The target is an S-adenosylmethionine decarboxylase family protein from Flavobacterium, or possibly one domain of it. The site is a mostly helical surface where nonpolar side chains lie among charged ones, and the binder is a 64-residue minibinder that meets it with two helices.

Target sequence: MDLPPYSPGLHKLVTLHVGEISKLTNSRGFVAVTNSILKKHELEKVGVAVHDFENESFTISYCLKESHICIHTWPEYNLLNLDVYLQDVEKVRAIIVDYIEYFEAEVIKDFEITR

Starting binder: DREEELEKLLEDIIDLLIFHARQIRRAIEKLGAGSPEGKKEVAKLLKDSADQMIDFLEENKDIL

Every structure and binding effect described here is computed rather than measured. Replacements are always in the binder, and each mutant is compared with the parent, the best design so far.

Aspartate 12, in the first helix, hydrogen-bonds to target Asn26 and forms a salt bridge with target Arg28. Does binding get better or worse with aspartate 12 to alanine?

Prediction: Better, most likely, and this mutant becomes the parent. Ala12 only grazes the target, but binder Glu5 now pairs with target Arg28, and binder Lys8 hydrogen-bonds to target Thr25 and Asn26. The smaller side chain may let its neighbours settle into better positions.

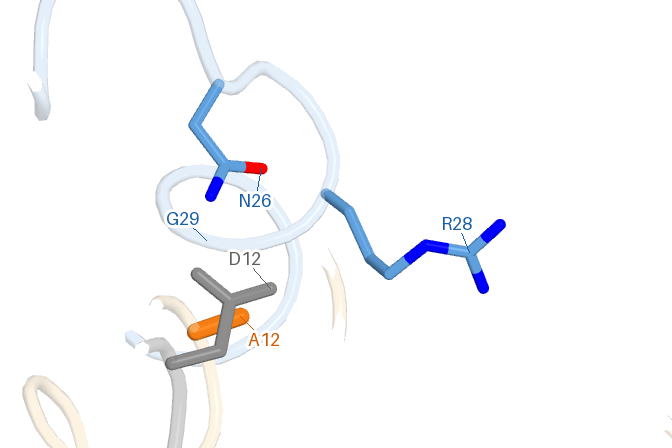
Aspartate 12 to alanine beside target Asn26, Arg28 and Gly29, with the old side chain gray, the new one orange and target residues blue. Throughout, dashed lines are the polar contacts of just the one model drawn; the description keeps to bonds found in a majority of the models.

Asparagine 60, in the second helix, hydrogen-bonds to target Arg28. What is the expected outcome of asparagine 60 to tyrosine?

Prediction: Probably diminished binding. Tyr60 keeps the bond and rests against the arginine, but binder Phe56 loses its own contact there. The new ring may displace an existing partner.

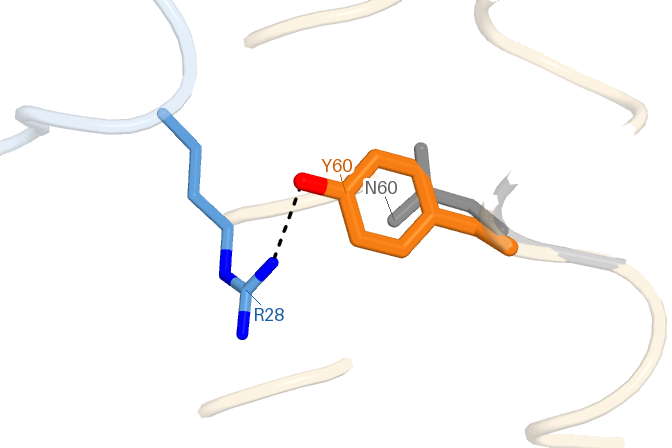
Asparagine 60 to tyrosine beside target Arg28.

Phenylalanine 19, in the first helix, sits against target Val33, Ile37, Asp98 and Tyr102, while glutamate 11 and lysine 44 only brush the target. Do glutamate 11 to methionine, phenylalanine 19 to histidine and lysine 44 to serine together strengthen binding?

Prediction: No, binding gets much weaker, and the binder cannot be placed reliably. A polar ring in a largely nonpolar patch is a plausible cause, though this mutant cannot separate the three replacements.

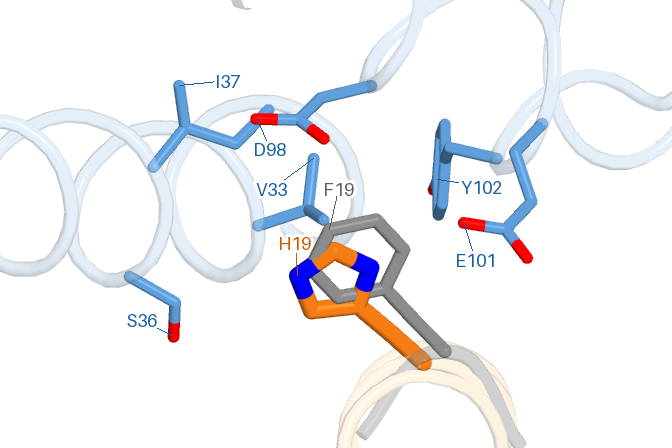
Phenylalanine 19 to histidine, with target Val33, Ser36, Ile37, Asp98, Glu101 and Tyr102.

Glutamine 52, in the second helix, lies against target Ser36. Does binding rise after glutamine 52 to arginine?

Prediction: No, it falls. Arg52 touches target Asn35 and hydrogen-bonds to target Ser36 and the Ala32 backbone, while binder Asp15 loses its salt bridge with target Lys23. The added bonds may not repay the cost of confining a long, charged side chain near target Lys39.

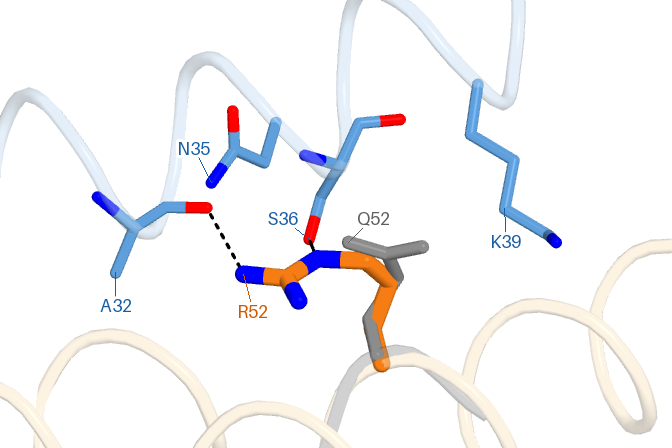
Glutamine 52 to arginine, with target Ala32, Asn35, Ser36 and Lys39.

The parent's phenylalanine 19 contacts target Val33, Ile37, Asp98 and Tyr102. Would phenylalanine 19 to leucine be a gain or a loss?

Prediction: A large loss, with no dependable bound arrangement. Leucine is also hydrophobic, so this patch seems to need the size and flat shape of the phenyl ring, which would fit the histidine mutant too.

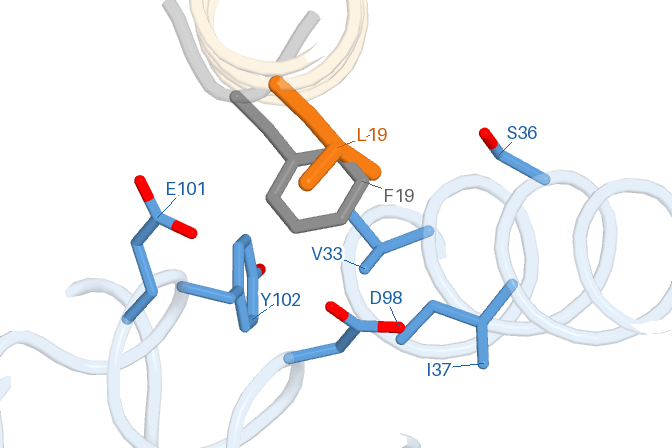
Phenylalanine 19 to leucine, with target Val33, Ser36, Ile37, Asp98, Glu101 and Tyr102.

Glutamine 23, in the first helix, hydrogen-bonds to target Lys40, Asp98 and Glu101. Is binding better or worse with glutamine 23 to histidine?

Prediction: Worse, most likely. His23 keeps the first two partners but misses target Glu101, and binder Phe19 loses contact with target Tyr102. A flexible amide that both donates and accepts hydrogen bonds probably fits these mixed charges better than a rigid ring.

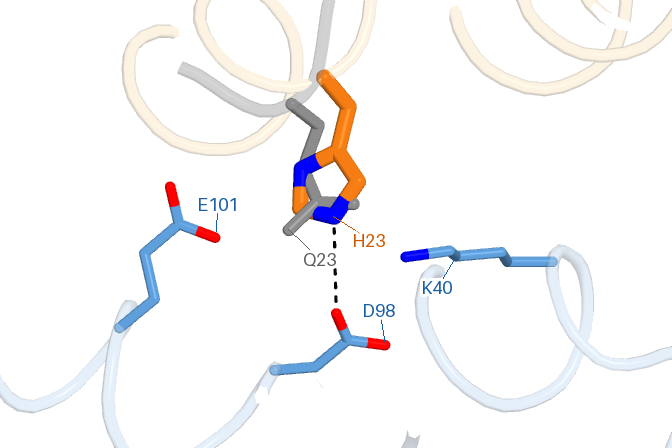
Glutamine 23 to histidine, with target Lys40, Asp98 and Glu101.

Aspartate 48, in the second helix, rests on target Lys39. What outcome is expected from aspartate 48 to glutamine?

Prediction: Probably unchanged binding, so the parent stays. Gln48 rests on the same lysine, and binder Lys44 gains a salt bridge with target Glu42. The negative charge at 48 appears dispensable.

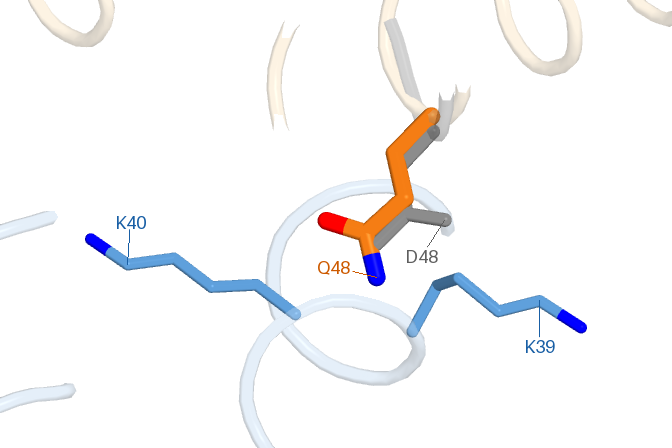
Aspartate 48 to glutamine, with target Lys39 and Lys40.

Leucine 16, in the first helix, covers target Ala32 and Val33. Does leucine 16 to methionine strengthen binding?

Prediction: No, binding gets weaker. Met16 keeps target Ala32 but loses Val33, suggesting that leucine's branched end fills this surface better than an unbranched chain.

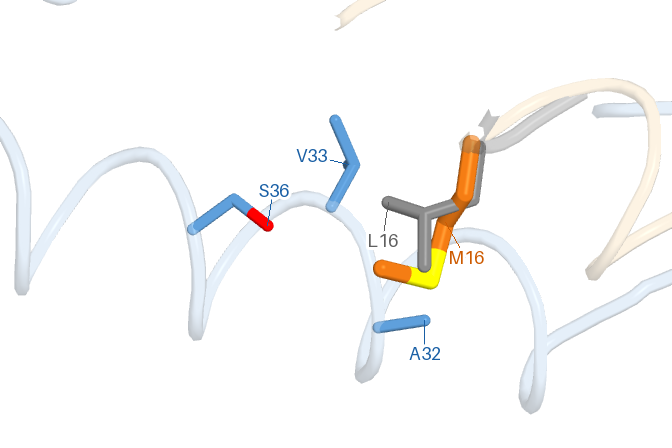
Leucine 16 to methionine, with target Ala32, Val33 and Ser36.

Starting again from leucine against target Ala32 and Val33, does binding rise after leucine 16 to threonine?

Prediction: No, it falls. Thr16 only skims the surface, and the binder loses its Asp15 salt bridge and the Phe56 contact with target Arg28. Threonine is branched but short and polar, so reach and nonpolar bulk probably matter as well.

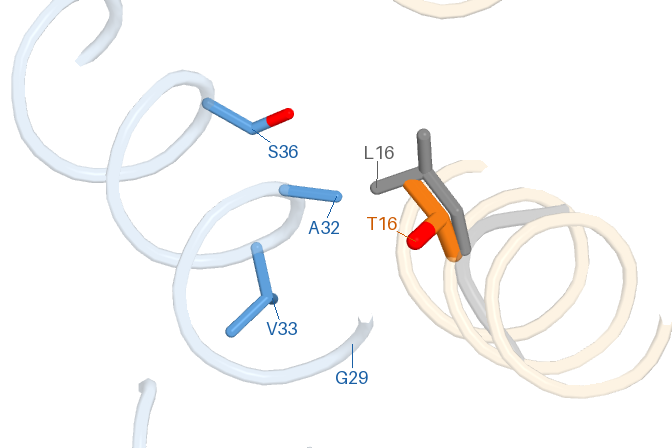
Leucine 16 to threonine, with target Gly29, Ala32, Val33 and Ser36.

Position 48 still holds aspartate, resting on target Lys39. Would aspartate 48 to isoleucine be a gain or a loss?

Prediction: A gain, and the replacement is carried forward. Ile48 spans target Ser36, Lys39 and Lys40, and binder His20 and Lys44 gain contacts, although Asp15 and Phe56 each lose one. Since glutamine makes no difference, the benefit likely comes from nonpolar packing against the lysines' hydrocarbon stems rather than simply removing a charge.

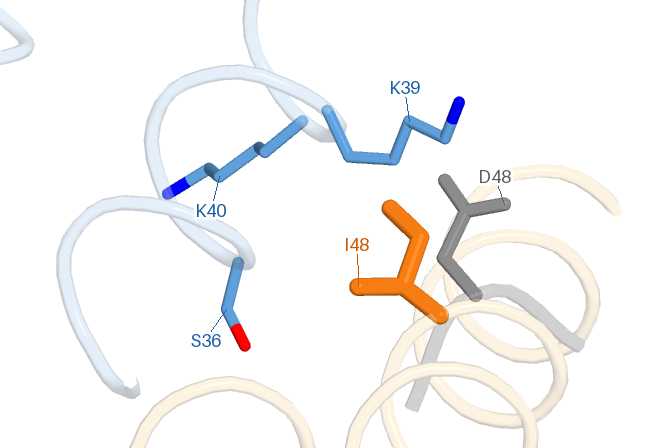
Aspartate 48 to isoleucine, with target Ser36, Lys39 and Lys40.

Aspartate 51, in the second helix, has no lasting contact with the target. Does binding get better or worse with aspartate 51 to glutamate?

Prediction: Most likely neither. The longer acid also finds no stable partner, and the parent stays.

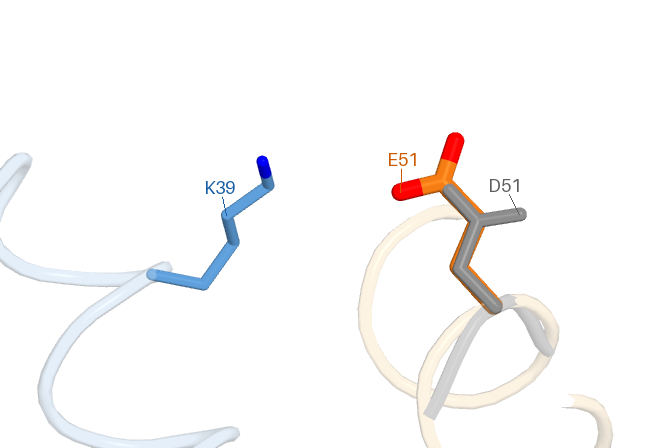
Aspartate 51 to glutamate near target Lys39.

Lysine 44, in the second helix, lies against target Lys40 and hydrogen-bonds to its backbone. What is the expected outcome of lysine 44 to phenylalanine?

Prediction: Probably unchanged binding. Phe44 keeps the packing without the hydrogen bond, which suggests that this bond is not essential.

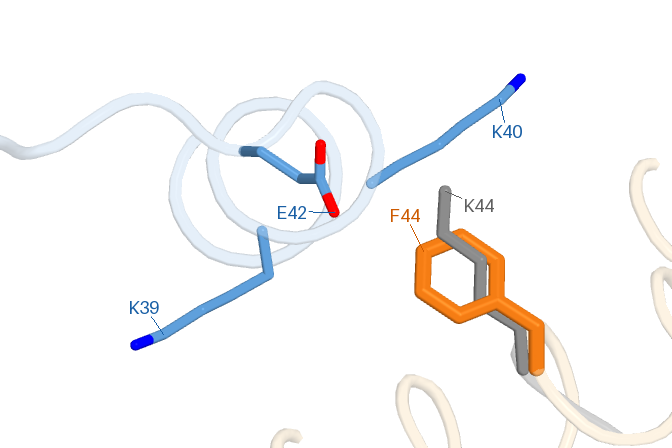
Lysine 44 to phenylalanine, with target Lys39, Lys40 and Glu42.

Glutamate 4 sits near the like-charged target Glu56, alanine 12 grazes target Asn26 and Gly29, and isoleucine 48 spans target Ser36, Lys39 and Lys40. Do glutamate 4 to serine, alanine 12 to threonine and isoleucine 48 to glutamine together strengthen binding?

Prediction: No, binding gets weaker. Ser4 has no steady partner, Thr12 hydrogen-bonds to target Asn26 while binder Lys8 loses its bond there, and Gln48 retains only target Lys39. The earlier results at 48 make lost packing a likely contributor, but the other replacements may share the blame.

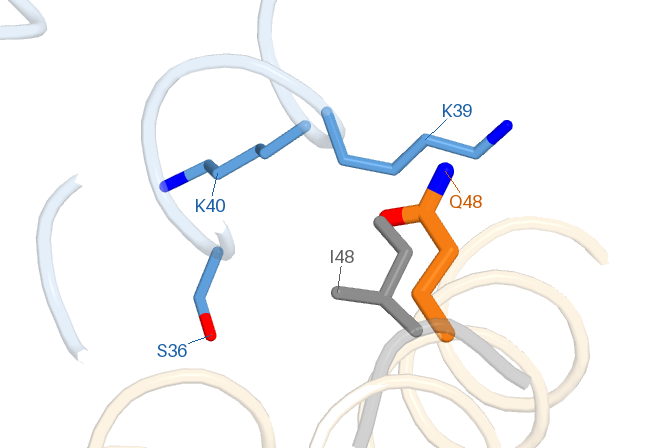
Isoleucine 48 to glutamine, with target Ser36, Lys39 and Lys40.

Glutamate 4 remains near target Glu56, glutamine 52 lies against target Asn35 and Ser36, and aspartate 55 has no regular partner. Does binding rise after glutamate 4 to tyrosine, glutamine 52 to valine and aspartate 55 to glutamate?

Prediction: Yes, it rises, and all three enter the parent. Tyr4 lies against target Glu56 and hydrogen-bonds to it, Val52 extends its packing to target Lys39, and Glu55 forms a salt bridge with that lysine. Binder Asp15 and Phe56 recover their contacts, while Asn60 loses its bond. Relieved repulsion, compact packing and a longer acid could each help, but none is tested alone.

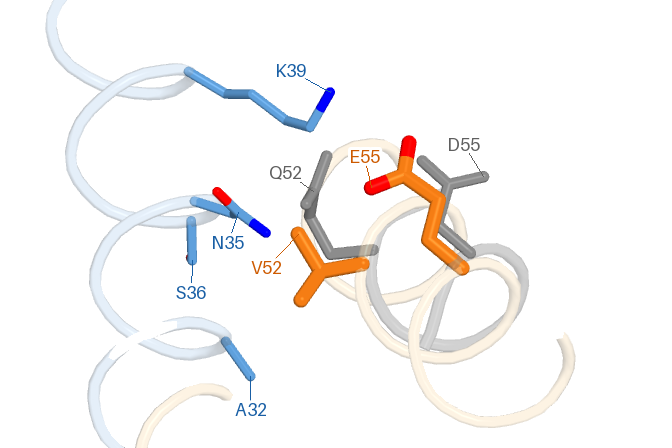
Glutamine 52 to valine and aspartate 55 to glutamate, with target Ala32, Asn35, Ser36 and Lys39.

In the first helix, leucine 9 brushes target Arg28, glutamate 11 brushes target Ser22 and Asn26, and isoleucine 13 makes no steady contact. Would leucine 9 to alanine, glutamate 11 to glutamine and isoleucine 13 to leucine be a gain or a loss?

Prediction: Neither one, so none is kept. Binder Ala9, Ala12 and Asn60 engage target Arg28, while Gln11 and Leu13 add little and Asp15 and Leu16 each lose a contact. These shifts may cancel out.

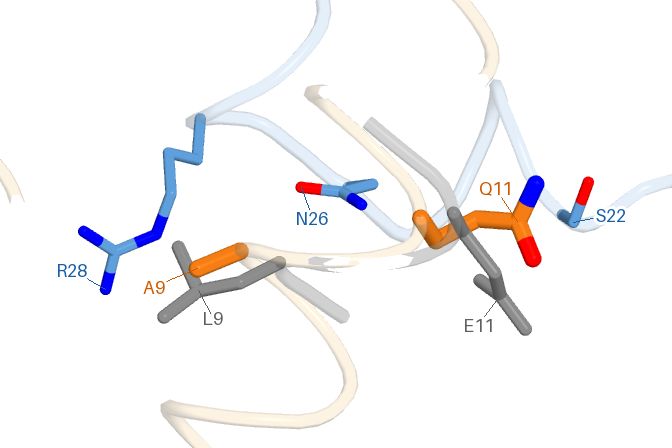
Glutamate 11 to glutamine and leucine 9 to alanine, with target Ser22, Asn26 and Arg28.

Histidine 20, in the first helix, touches and hydrogen-bonds to target Ser36. Is binding better or worse with histidine 20 to alanine?

Prediction: Most likely neither, and histidine stays. Ala20 loses hold of the target, while binder Arg22 and Val52 gain packing on target Glu101 and Ala32 respectively. Either the histidine contributes little or these contacts compensate.

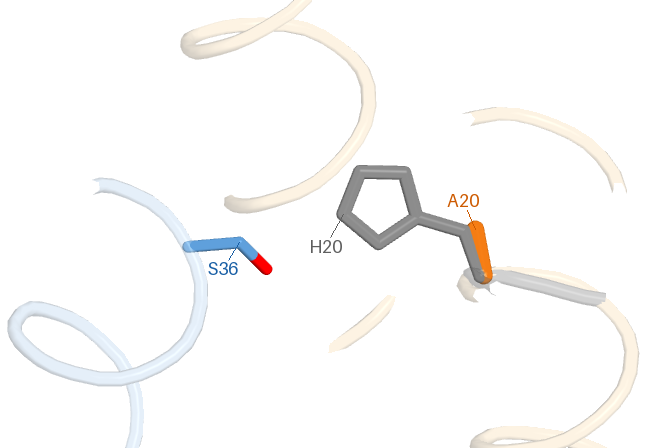
Histidine 20 to alanine beside target Ser36.

Lysine 44 still rests on target Lys40 and bonds to its backbone. What outcome is expected from lysine 44 to arginine?

Prediction: Probably unchanged binding, so lysine is retained. Arg44 keeps the hydrogen bond without the packing, the reverse of phenylalanine. This position seems tolerant of different long or bulky side chains.

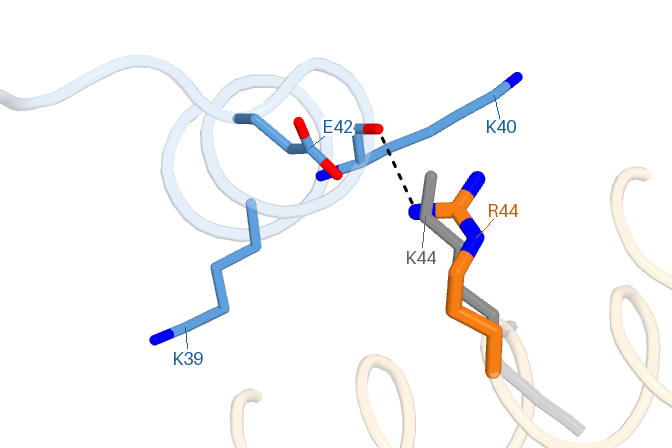
Lysine 44 to arginine, with target Lys39, Lys40 and Glu42.

Serine 49, in the second helix, has no persistent target contact. Does serine 49 to alanine strengthen binding?

Prediction: No, binding stays about the same, and serine remains. Ala49 also makes no steady contact, and binder Val52 loses its touch on target Asn35 at no evident cost.

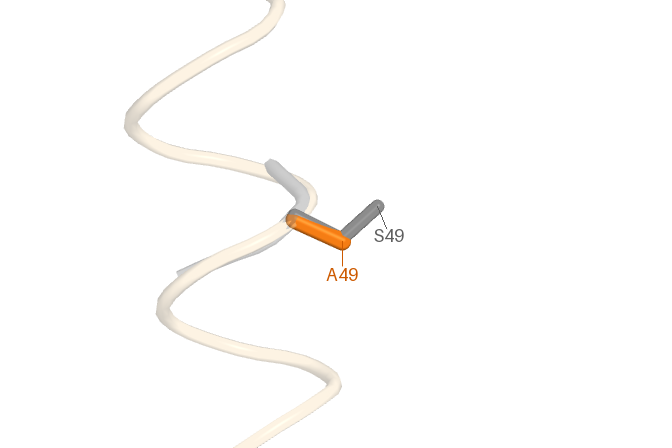
Serine 49 to alanine, with no target residue close enough to be drawn.

The best design overall carries glutamate 4 to tyrosine, aspartate 12 to alanine, aspartate 48 to isoleucine, glutamine 52 to valine and aspartate 55 to glutamate. It is predicted to bind far better than the starting binder, with a confidently modelled interface.

Final binder: DREYELEKLLEAIIDLLIFHARQIRRAIEKLGAGSPEGKKEVAKLLKISADVMIEFLEENKDIL

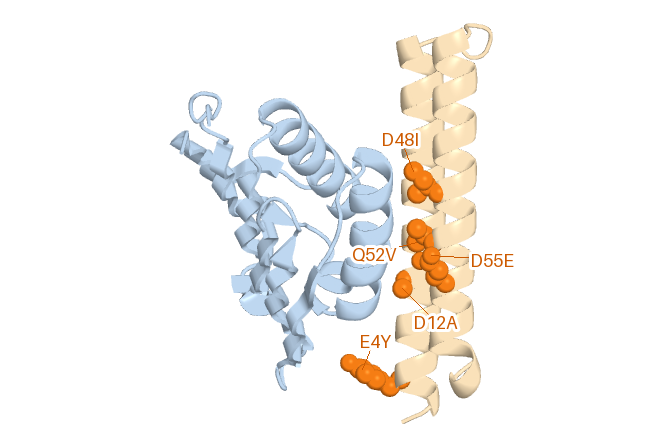
The final complex, with the target pale blue, the binder pale orange and the side chains that differ from the start shown as orange spheres.

For this target, the predictions favor a closely fitted nonpolar center on the binder's first helix: Phe19 against target Val33, Ile37 and Tyr102, and Leu16 over target Ala32 and Val33. Beside them, they favor the amide of Gln23 among target Lys40, Asp98 and Glu101, and a small residue at 12 that leaves binder Glu5 and Lys8 free to engage the target.

On the second helix, they favor a branched hydrophobic side chain at 48, against target Lys39 and Lys40. Binder Tyr4, Val52 and Glu55 are favored as a set, while positions 20, 44, 49 and 51 tolerate the single replacements tried. The predictions argue against a smaller side chain at 19, methionine or threonine at 16, histidine at 23, arginine at 52 and tyrosine at 60, even where the newcomer makes contacts of its own.